Designing a minibinder against a DUF1993 protein

The target is a DUF1993 domain-containing protein. Its site combines a patch of helical surface with neighboring loops, and the binder is a miniprotein of 87 residues. All structures and effects described here are computed predictions rather than measurements, and real binding may differ.

Target sequence: MSLSHHQIALPTYIRMLGNLSAFIDKALEFCSAGKIDETVLLQTRLYPNMLPLVKQFQIATDQAKGSIARLSGIAAPKFADDETTFAQLKARIATTLDYLNGIPADALGEVKGKEVVLPWMQDHPLEGEFYLLHFAIPNVYFHVSTTYAILRHVGVPLGKNDFIGEL

Starting binder: GKKFKKIYVDDDMSNSELLEFLYDLINQLLEEFPNDPEVRKELFSFFEELEAKPKKQREIMKAVAEAIKKGASPRELIKIIRDILRR

Predicted complex (target, then binder):
Amino acid sequence: MSLSHHQIALPTYIRMLGNLSAFIDKALEFCSAGKIDETVLLQTRLYPNMLPLVKQFQIATDQAKGSIARLSGIAAPKFADDETTFAQLKARIATTLDYLNGIPADALGEVKGKEVVLPWMQDHPLEGEFYLLHFAIPNVYFHVSTTYAILRHVGVPLGKNDFIGEL
Amino acid sequence: GKKFKKIYVDDDMSNSELLEFLYDLINQLLEEFPNDPEVRKELFSFFEELEAKPKKQREIMKAVAEAIKKGASPRELIKIIRDILRR
């Protein structure tokens, strides 16, 4: 007996995006306590050539919903990518979680051998299991981890357990 | 010179995905000029200019993608980005 790709991906994404949403609660408390303008915080980056905090949230949700839409054929919500507040980002995450929680257990089907054609890499199709395990999932972790790092860097009191989530 | 991977611009790419690709490209260009402070200063200015001019991001990516298909050099790619940002 083996895990299906649905059993690997959906709980992973739902857990990580839930943790991402919880980061916002601590960020808002930090902003309130320090009288910090959240719109300024959302433009913070670790270095001038890296994407700012707001984009890290957006791309984390994009990779989660986008990978499931590509593998299942079930259309994901589209976003304007114009968030300027943590409340707007929390709503984005909630909409993404609603989509992911609605994905039926058999919706991904057999991913091995499936051809995934990324729109920007049309000359280089990816094998479906490779795409899911080695591109899509790591991408979500990367952006959630980078979000953690930016928030921790500026002083939001996150710990490893906020990233891992409740055990 | 260095050959950049071919890339295709899809109208369904999100603005955040498009910006991420542009950042990756500019970071690759920075690697091509490790000892040229004037080129590096200009490349660093592109990150801020791109975010200030979101309507130009898709135009730049389409132009760069086409130039890469034709074998454009790093300096040719920098000129394309500069010309569109400051037009």

On the target, the helical patch includes Lys55, Gln58, Ile59 and Asp62, while loops supply the stretch from Arg45 to Pro52, Asp81, and the region around Trp120. The binder's first helix lies across the patch, its second helix meets the Arg45 loop, and its N-terminal loop runs beside Trp120. Each variant is made from the best design so far, called the template, and compared with it.

The first variant carries Y8F, L19K and Y23N. Binder Tyr8 pairs its backbone with target Trp120, and binder Leu19 touches target Leu51 and Lys55. Binder Tyr23 covers target Asn49, Met50 and Leu51 and hydrogen-bonds to Arg45. The substitutions are predicted to destabilize the complex greatly, and the binder can no longer be placed reliably. A positive charge beside target Lys55 and the loss of a broad ring are both plausible causes.

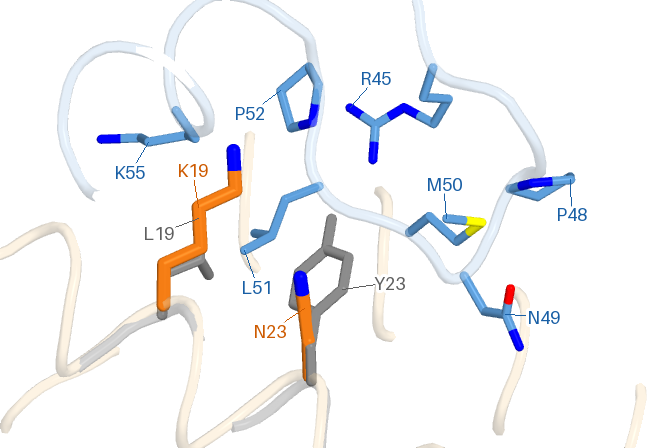
Y23N and L19K, laid onto the template's pose near target Asn49, Leu51 and Lys55, with old side chains gray, new ones orange and target residues blue. Dashes in these pictures mark polar contacts in a single prediction; only those that persist from model to model count as bonds in the text.

Y23F removes the hydroxyl that bonds to target Arg45, and L30V shortens a side chain that grazes target Asn49. Predicted stability is essentially unchanged, and the template stays. Binder Val30 makes no lasting contact, but Phe23 still covers target Asn49, Met50 and Leu51, suggesting that the ring matters more than its hydroxyl.

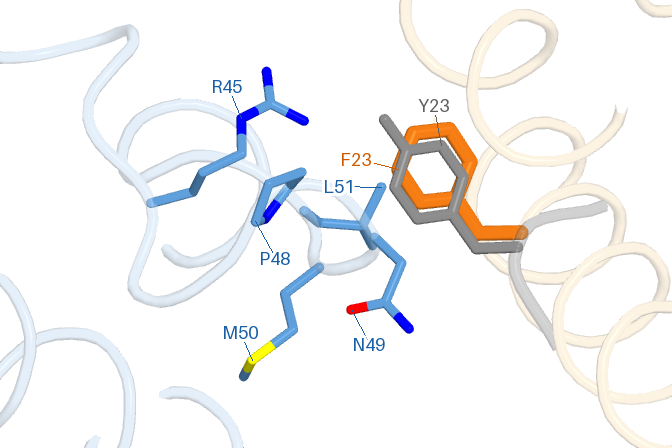
Y23F beside target Arg45, Asn49, Met50 and Leu51.

Next come E17D and F47K. Binder Glu17 lies at the fringe of target Asp62, Gln63 and Trp120, while binder Phe47 rests on target Asn49. A large destabilization is predicted, with no dependable binding arrangement. Replacing an aromatic contact with a charge may be responsible, though the shorter acid could contribute.

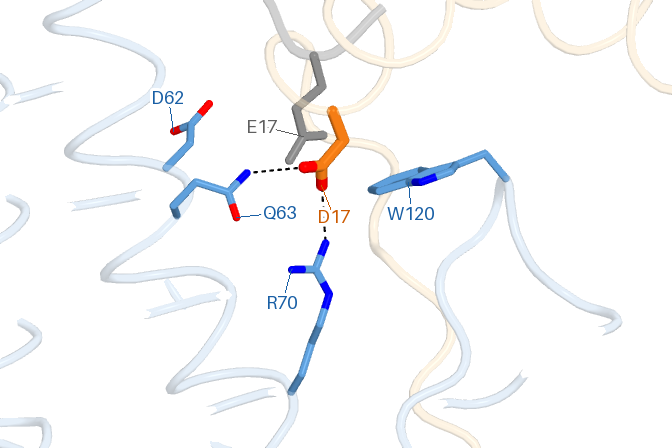
E17D near target Asp62, Gln63, Arg70 and Trp120.

I7V and S14K alter the binder's loop, where Ile7 brushes target Trp120 and Ser14 hydrogen-bonds to target Asp62. This pair is predicted to destabilize the complex. Binder Val7 settles against the tryptophan, but Lys14 sits near target Lys65, and neighboring hydrogen bonds to target Gln58 and Asp81 disappear. Repulsion between the lysines is a likely cost.

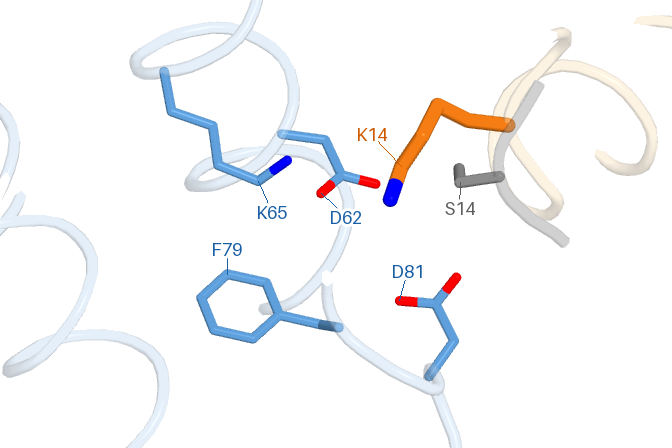
S14K near target Asp62, Lys65 and Asp81.

L19D replaces the leucine lying against target Leu51 and Lys55, while Y23F again removes the hydroxyl bonded to target Arg45. The modelled complex is destabilized. Binder Asp19 forms a salt bridge with target Lys55 but leaves target Leu51. Since Y23F seemed tolerated earlier, position 19 is the likelier cause: a salt bridge need not repay lost hydrophobic contact.

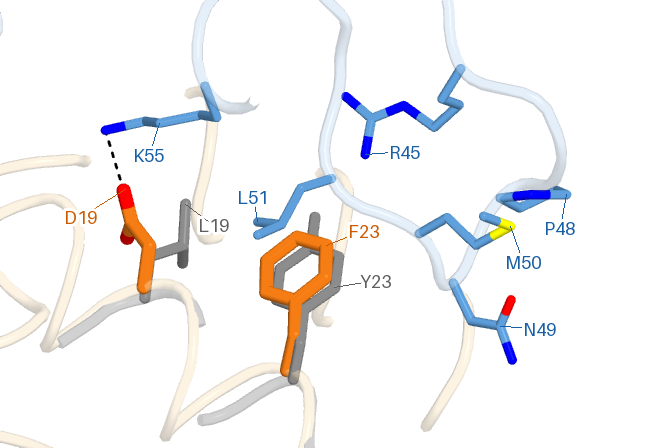
L19D and Y23F facing target Asn49, Leu51 and Lys55.

F21Y and F44H change two binder rings, the first touching target Trp120 and the second target Tyr47, Pro48 and Asn49. Together they are expected to destabilize the complex. Binder Tyr21 keeps its contact, whereas His44 has no lasting partner. The smaller, more polar histidine probably fits this loop poorly, although the added hydroxyl may also carry a cost.

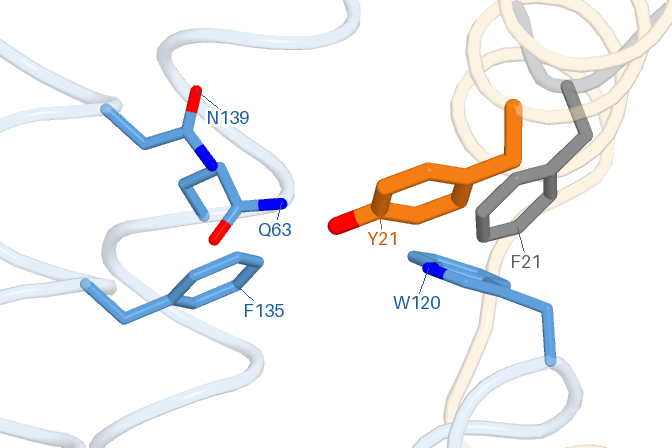
F21Y near target Gln63, Trp120, Phe135 and Asn139.

Another variant combines S16T, Y23F and K55G. Binder Ser16 hydrogen-bonds to target Lys55 and Gln58 and touches Ile59, binder Tyr23 covers the target's Asn49 region, and the binder's own Lys55 makes no regular contact. The combination is predicted to stabilize the complex and becomes the template. Binder Thr16 retains the serine's interactions, adds hydrogen bonds to target Asp81 and leans against target Lys55, although binder Ser14, Asn15 and Glu20 lose hydrogen bonds. Threonine's extra methyl may improve the fit, but its share cannot be separated from the other substitutions.

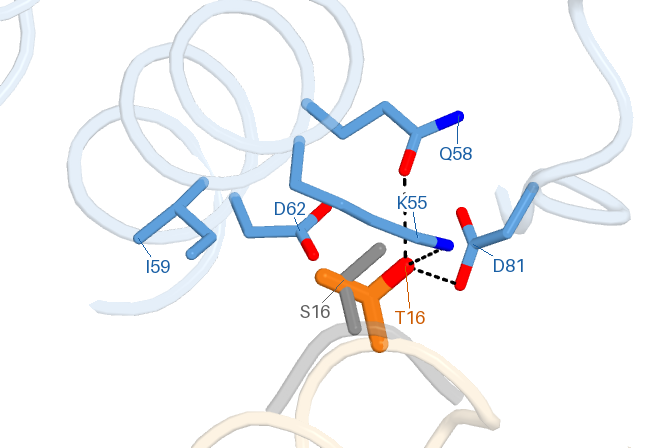
S16T among target Lys55, Gln58, Ile59 and Asp81.

S14E and T16Y replace a serine now only skimming target Asp62 and Asp81, and the threonine bonded to target Lys55, Gln58 and Asp81. The prediction is a strongly destabilized complex, in which the binder's position is uncertain. Tyrosine is probably too bulky for this spot, and glutamate may be repelled by the two aspartates.

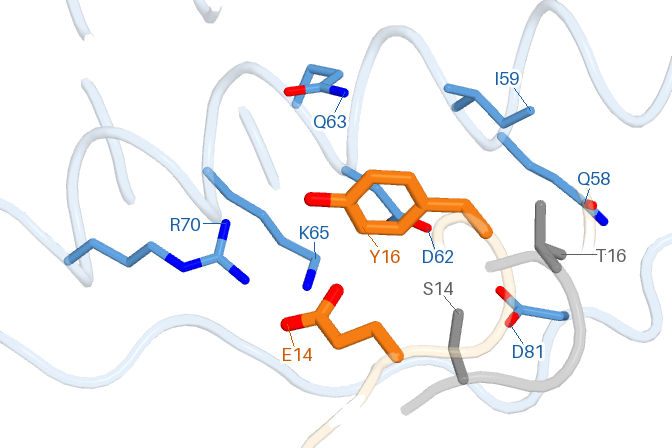
T16Y and S14E near target Gln58, Ile59, Asp62 and Asp81.

With N15R and F23Q, the residues replaced are an asparagine bordering target Ala80 and Asp81 and the ring over target Asn49, Met50 and Leu51. These changes are predicted to destabilize the complex severely. Binder Arg15 stays peripheral, while Gln23 reaches only target Leu51. As with asparagine earlier, a polar side chain seems a poor substitute for the ring.

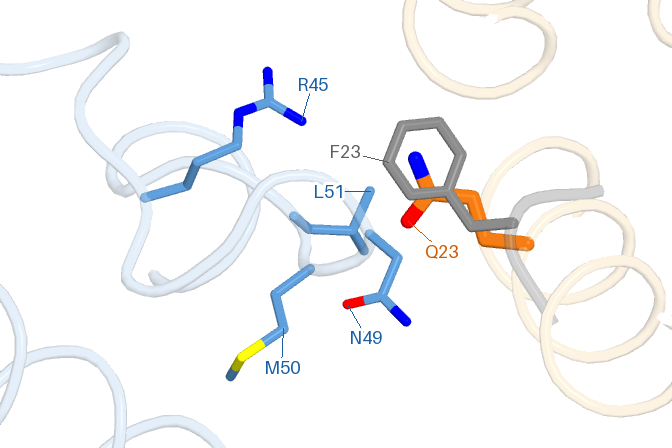
F23Q beside target Asn49, Met50 and Leu51.

M13A and E17N both concern target Trp120, which binder Met13 presses against and binder Glu17 only grazes. The computed result is a large destabilization. Binder Ala13 touches target Pro119 and binder Asn17 meets the tryptophan, but the whole binder shifts and its Tyr8 loses the backbone pairing. Methionine's long side chain may help hold the two loops in register.

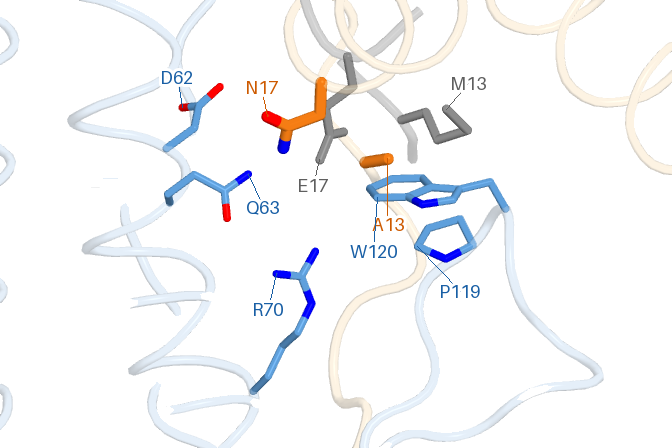
M13A and E17N near target Arg70, Pro119 and Trp120.

I7L and E17K change two residues in slight contact with target Trp120, the glutamate also lying near target Arg70. The variant is predicted to destabilize the complex sharply. Binder Leu7 remains marginal and Lys17 lies against the tryptophan, while binder Leu19 and Phe44 lose contact with target Lys55 and Pro48, respectively. Reversing the charge near the arginine may unsettle the interface.

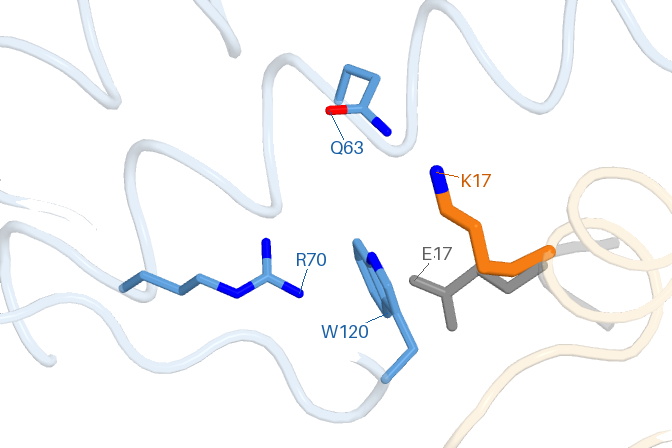
E17K near target Gln63, Arg70 and Trp120.

Consider now E20R and E51D. Binder Glu20 lies across target Leu51 and Ile59, and binder Glu51 forms a salt bridge with target Arg45. The predicted effect is neutral, so neither is kept. Binder Arg20 still touches the leucine and Asp51 preserves the bridge. Position 20 may rely more on a long side chain than on its charge.

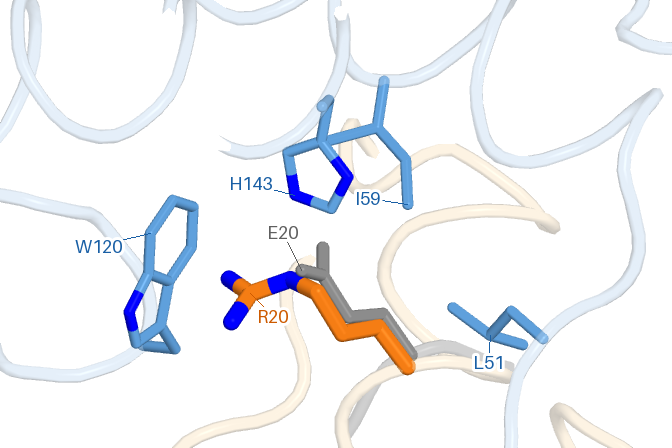
E20R near target Leu51, Ile59 and His143.

F44V, paired with E51D, replaces the ring on target Tyr47, Pro48 and Asn49, while the acid bridging to target Arg45 is shortened again. Here a large destabilization is expected. The bridge survives, but binder Val44 loses hold of the loop. Because E51D appeared harmless in the preceding variant, the missing ring is the probable cause, consistent with the histidine result.

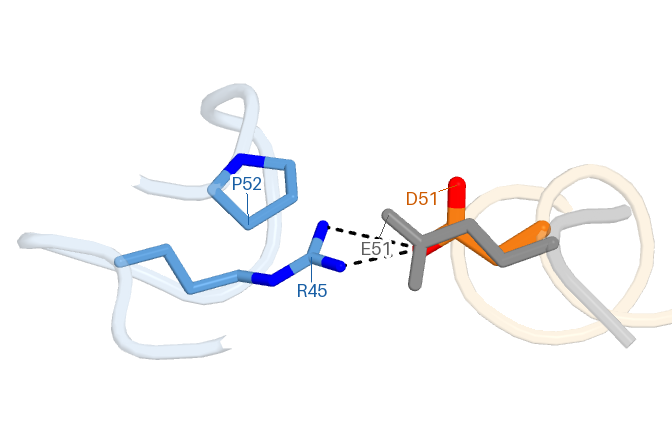
E51D beside target Arg45 and Pro52.

D10S and E51L remove two binder acids, one just reaching target Pro119 and the other bridging to target Arg45. They are predicted to stabilize the complex, and both enter the template. Binder Ser10 stays marginal, while binder Leu51 nestles against target Arg45 and Pro52. Binder Glu48 takes over the salt bridge, and binder Phe47 gains contact with target Pro48. The likely benefit is added nonpolar contact with the arginine's charge still paired, though D10S may contribute.

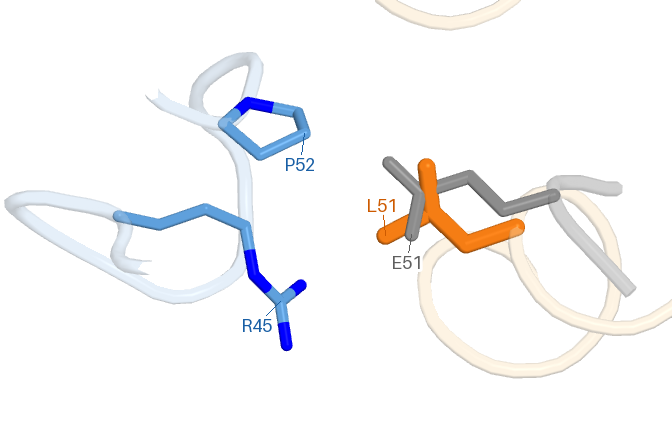
E51L beside target Arg45 and Pro52.

I7R, N15S and N27S arrive together. Binder Ile7 and Asn15 lightly touch target Trp120 and Asp81, respectively, while binder Asn27 hydrogen-bonds to both backbone and side chain of target Asn49. The complex is predicted to be destabilized. Binder Arg7 rests on the tryptophan and Ser15 bonds to the aspartate, but Ser27 loses the backbone bond. Serine is probably too short to reproduce the amide's grip.

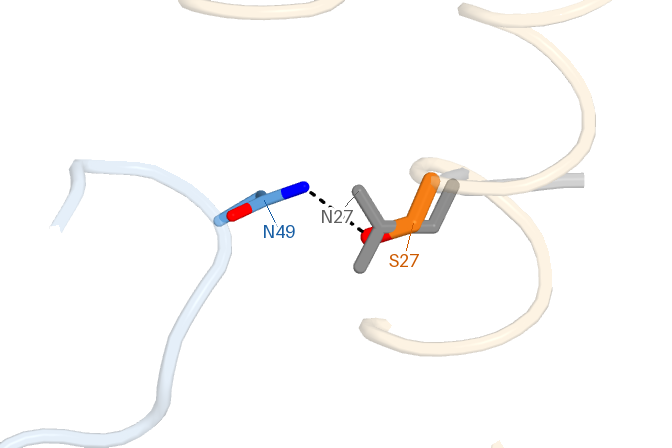
N27S beside target Asn49.

E17Q neutralizes the glutamate that now lies against target Trp120, and E48D shortens the one bridging to target Arg45. The prediction is a stabilized complex, and this variant becomes the template. Binder Gln17 and Asp48 keep the same partners, so the contacts do not explain the gain or show which substitution provides it.

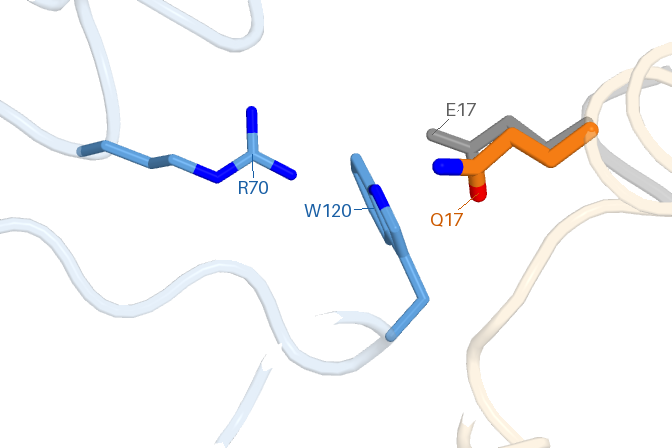
E17Q near target Arg70 and Trp120.

Y8L is combined with D48E. Binder Tyr8 pairs its backbone with target Trp120, lies along target Trp120, Gln122 and Asp123, and hydrogen-bonds to that aspartate; binder Asp48 bridges to target Arg45. The pair is predicted to destabilize the complex. Binder Glu48 keeps the bridge, but Leu8 touches only target Gln122. Losing the tyrosine's interactions is a plausible cause, although undoing E48D may matter too.

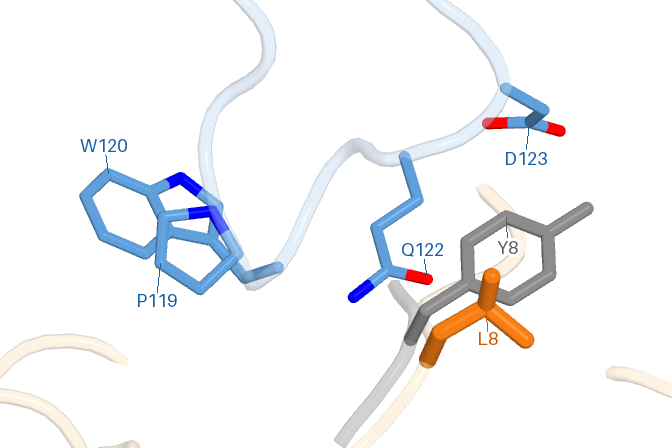
Y8L near target Trp120, Gln122 and Asp123.

The best design overall carries D10S, S16T, E17Q, Y23F, E48D, E51L and K55G, and its complex is predicted to be far more stable than the starting one.

Final binder: GKKFKKIYVSDDMSNTQLLEFLFDLINQLLEEFPNDPEVRKELFSFFDELLAKPGKQREIMKAVAEAIKKGASPRELIKIIRDILRR

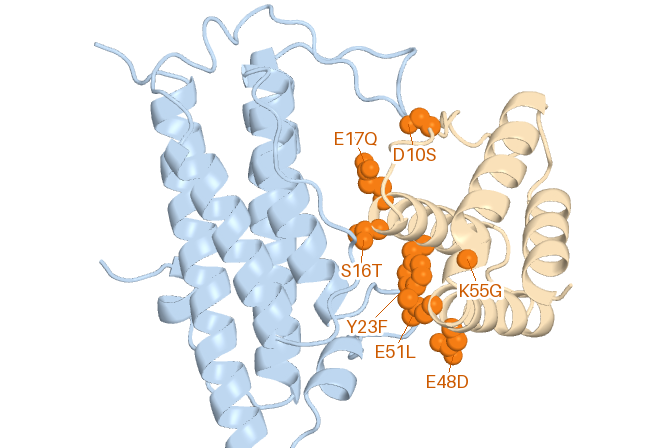
The final complex, with the target pale blue, the binder pale orange and side chains that differ from the start as orange spheres.

The predictions favor a binder that surrounds target Asn49 with aromatic rings at positions 23, 44 and 47 and an asparagine at 27. Beside target Arg45, they favor leucine at binder position 51 together with an acid at 48. Against the helical patch, the preferred binder residues are a small hydroxyl-bearing threonine at 16 and a hydrophobic leucine at 19, with more freedom of charge at 20. Around target Trp120, the favored set is binder Tyr8, Met13, Gln17 and Phe21.

The predictions disfavor smaller or more polar replacements for the binder's interface rings, a charge at 14 or 19, a bulky residue at 16, a truncated side chain at 13 and a positive charge at 17. Because the substitutions come in groups, each of these preferences remains an inference.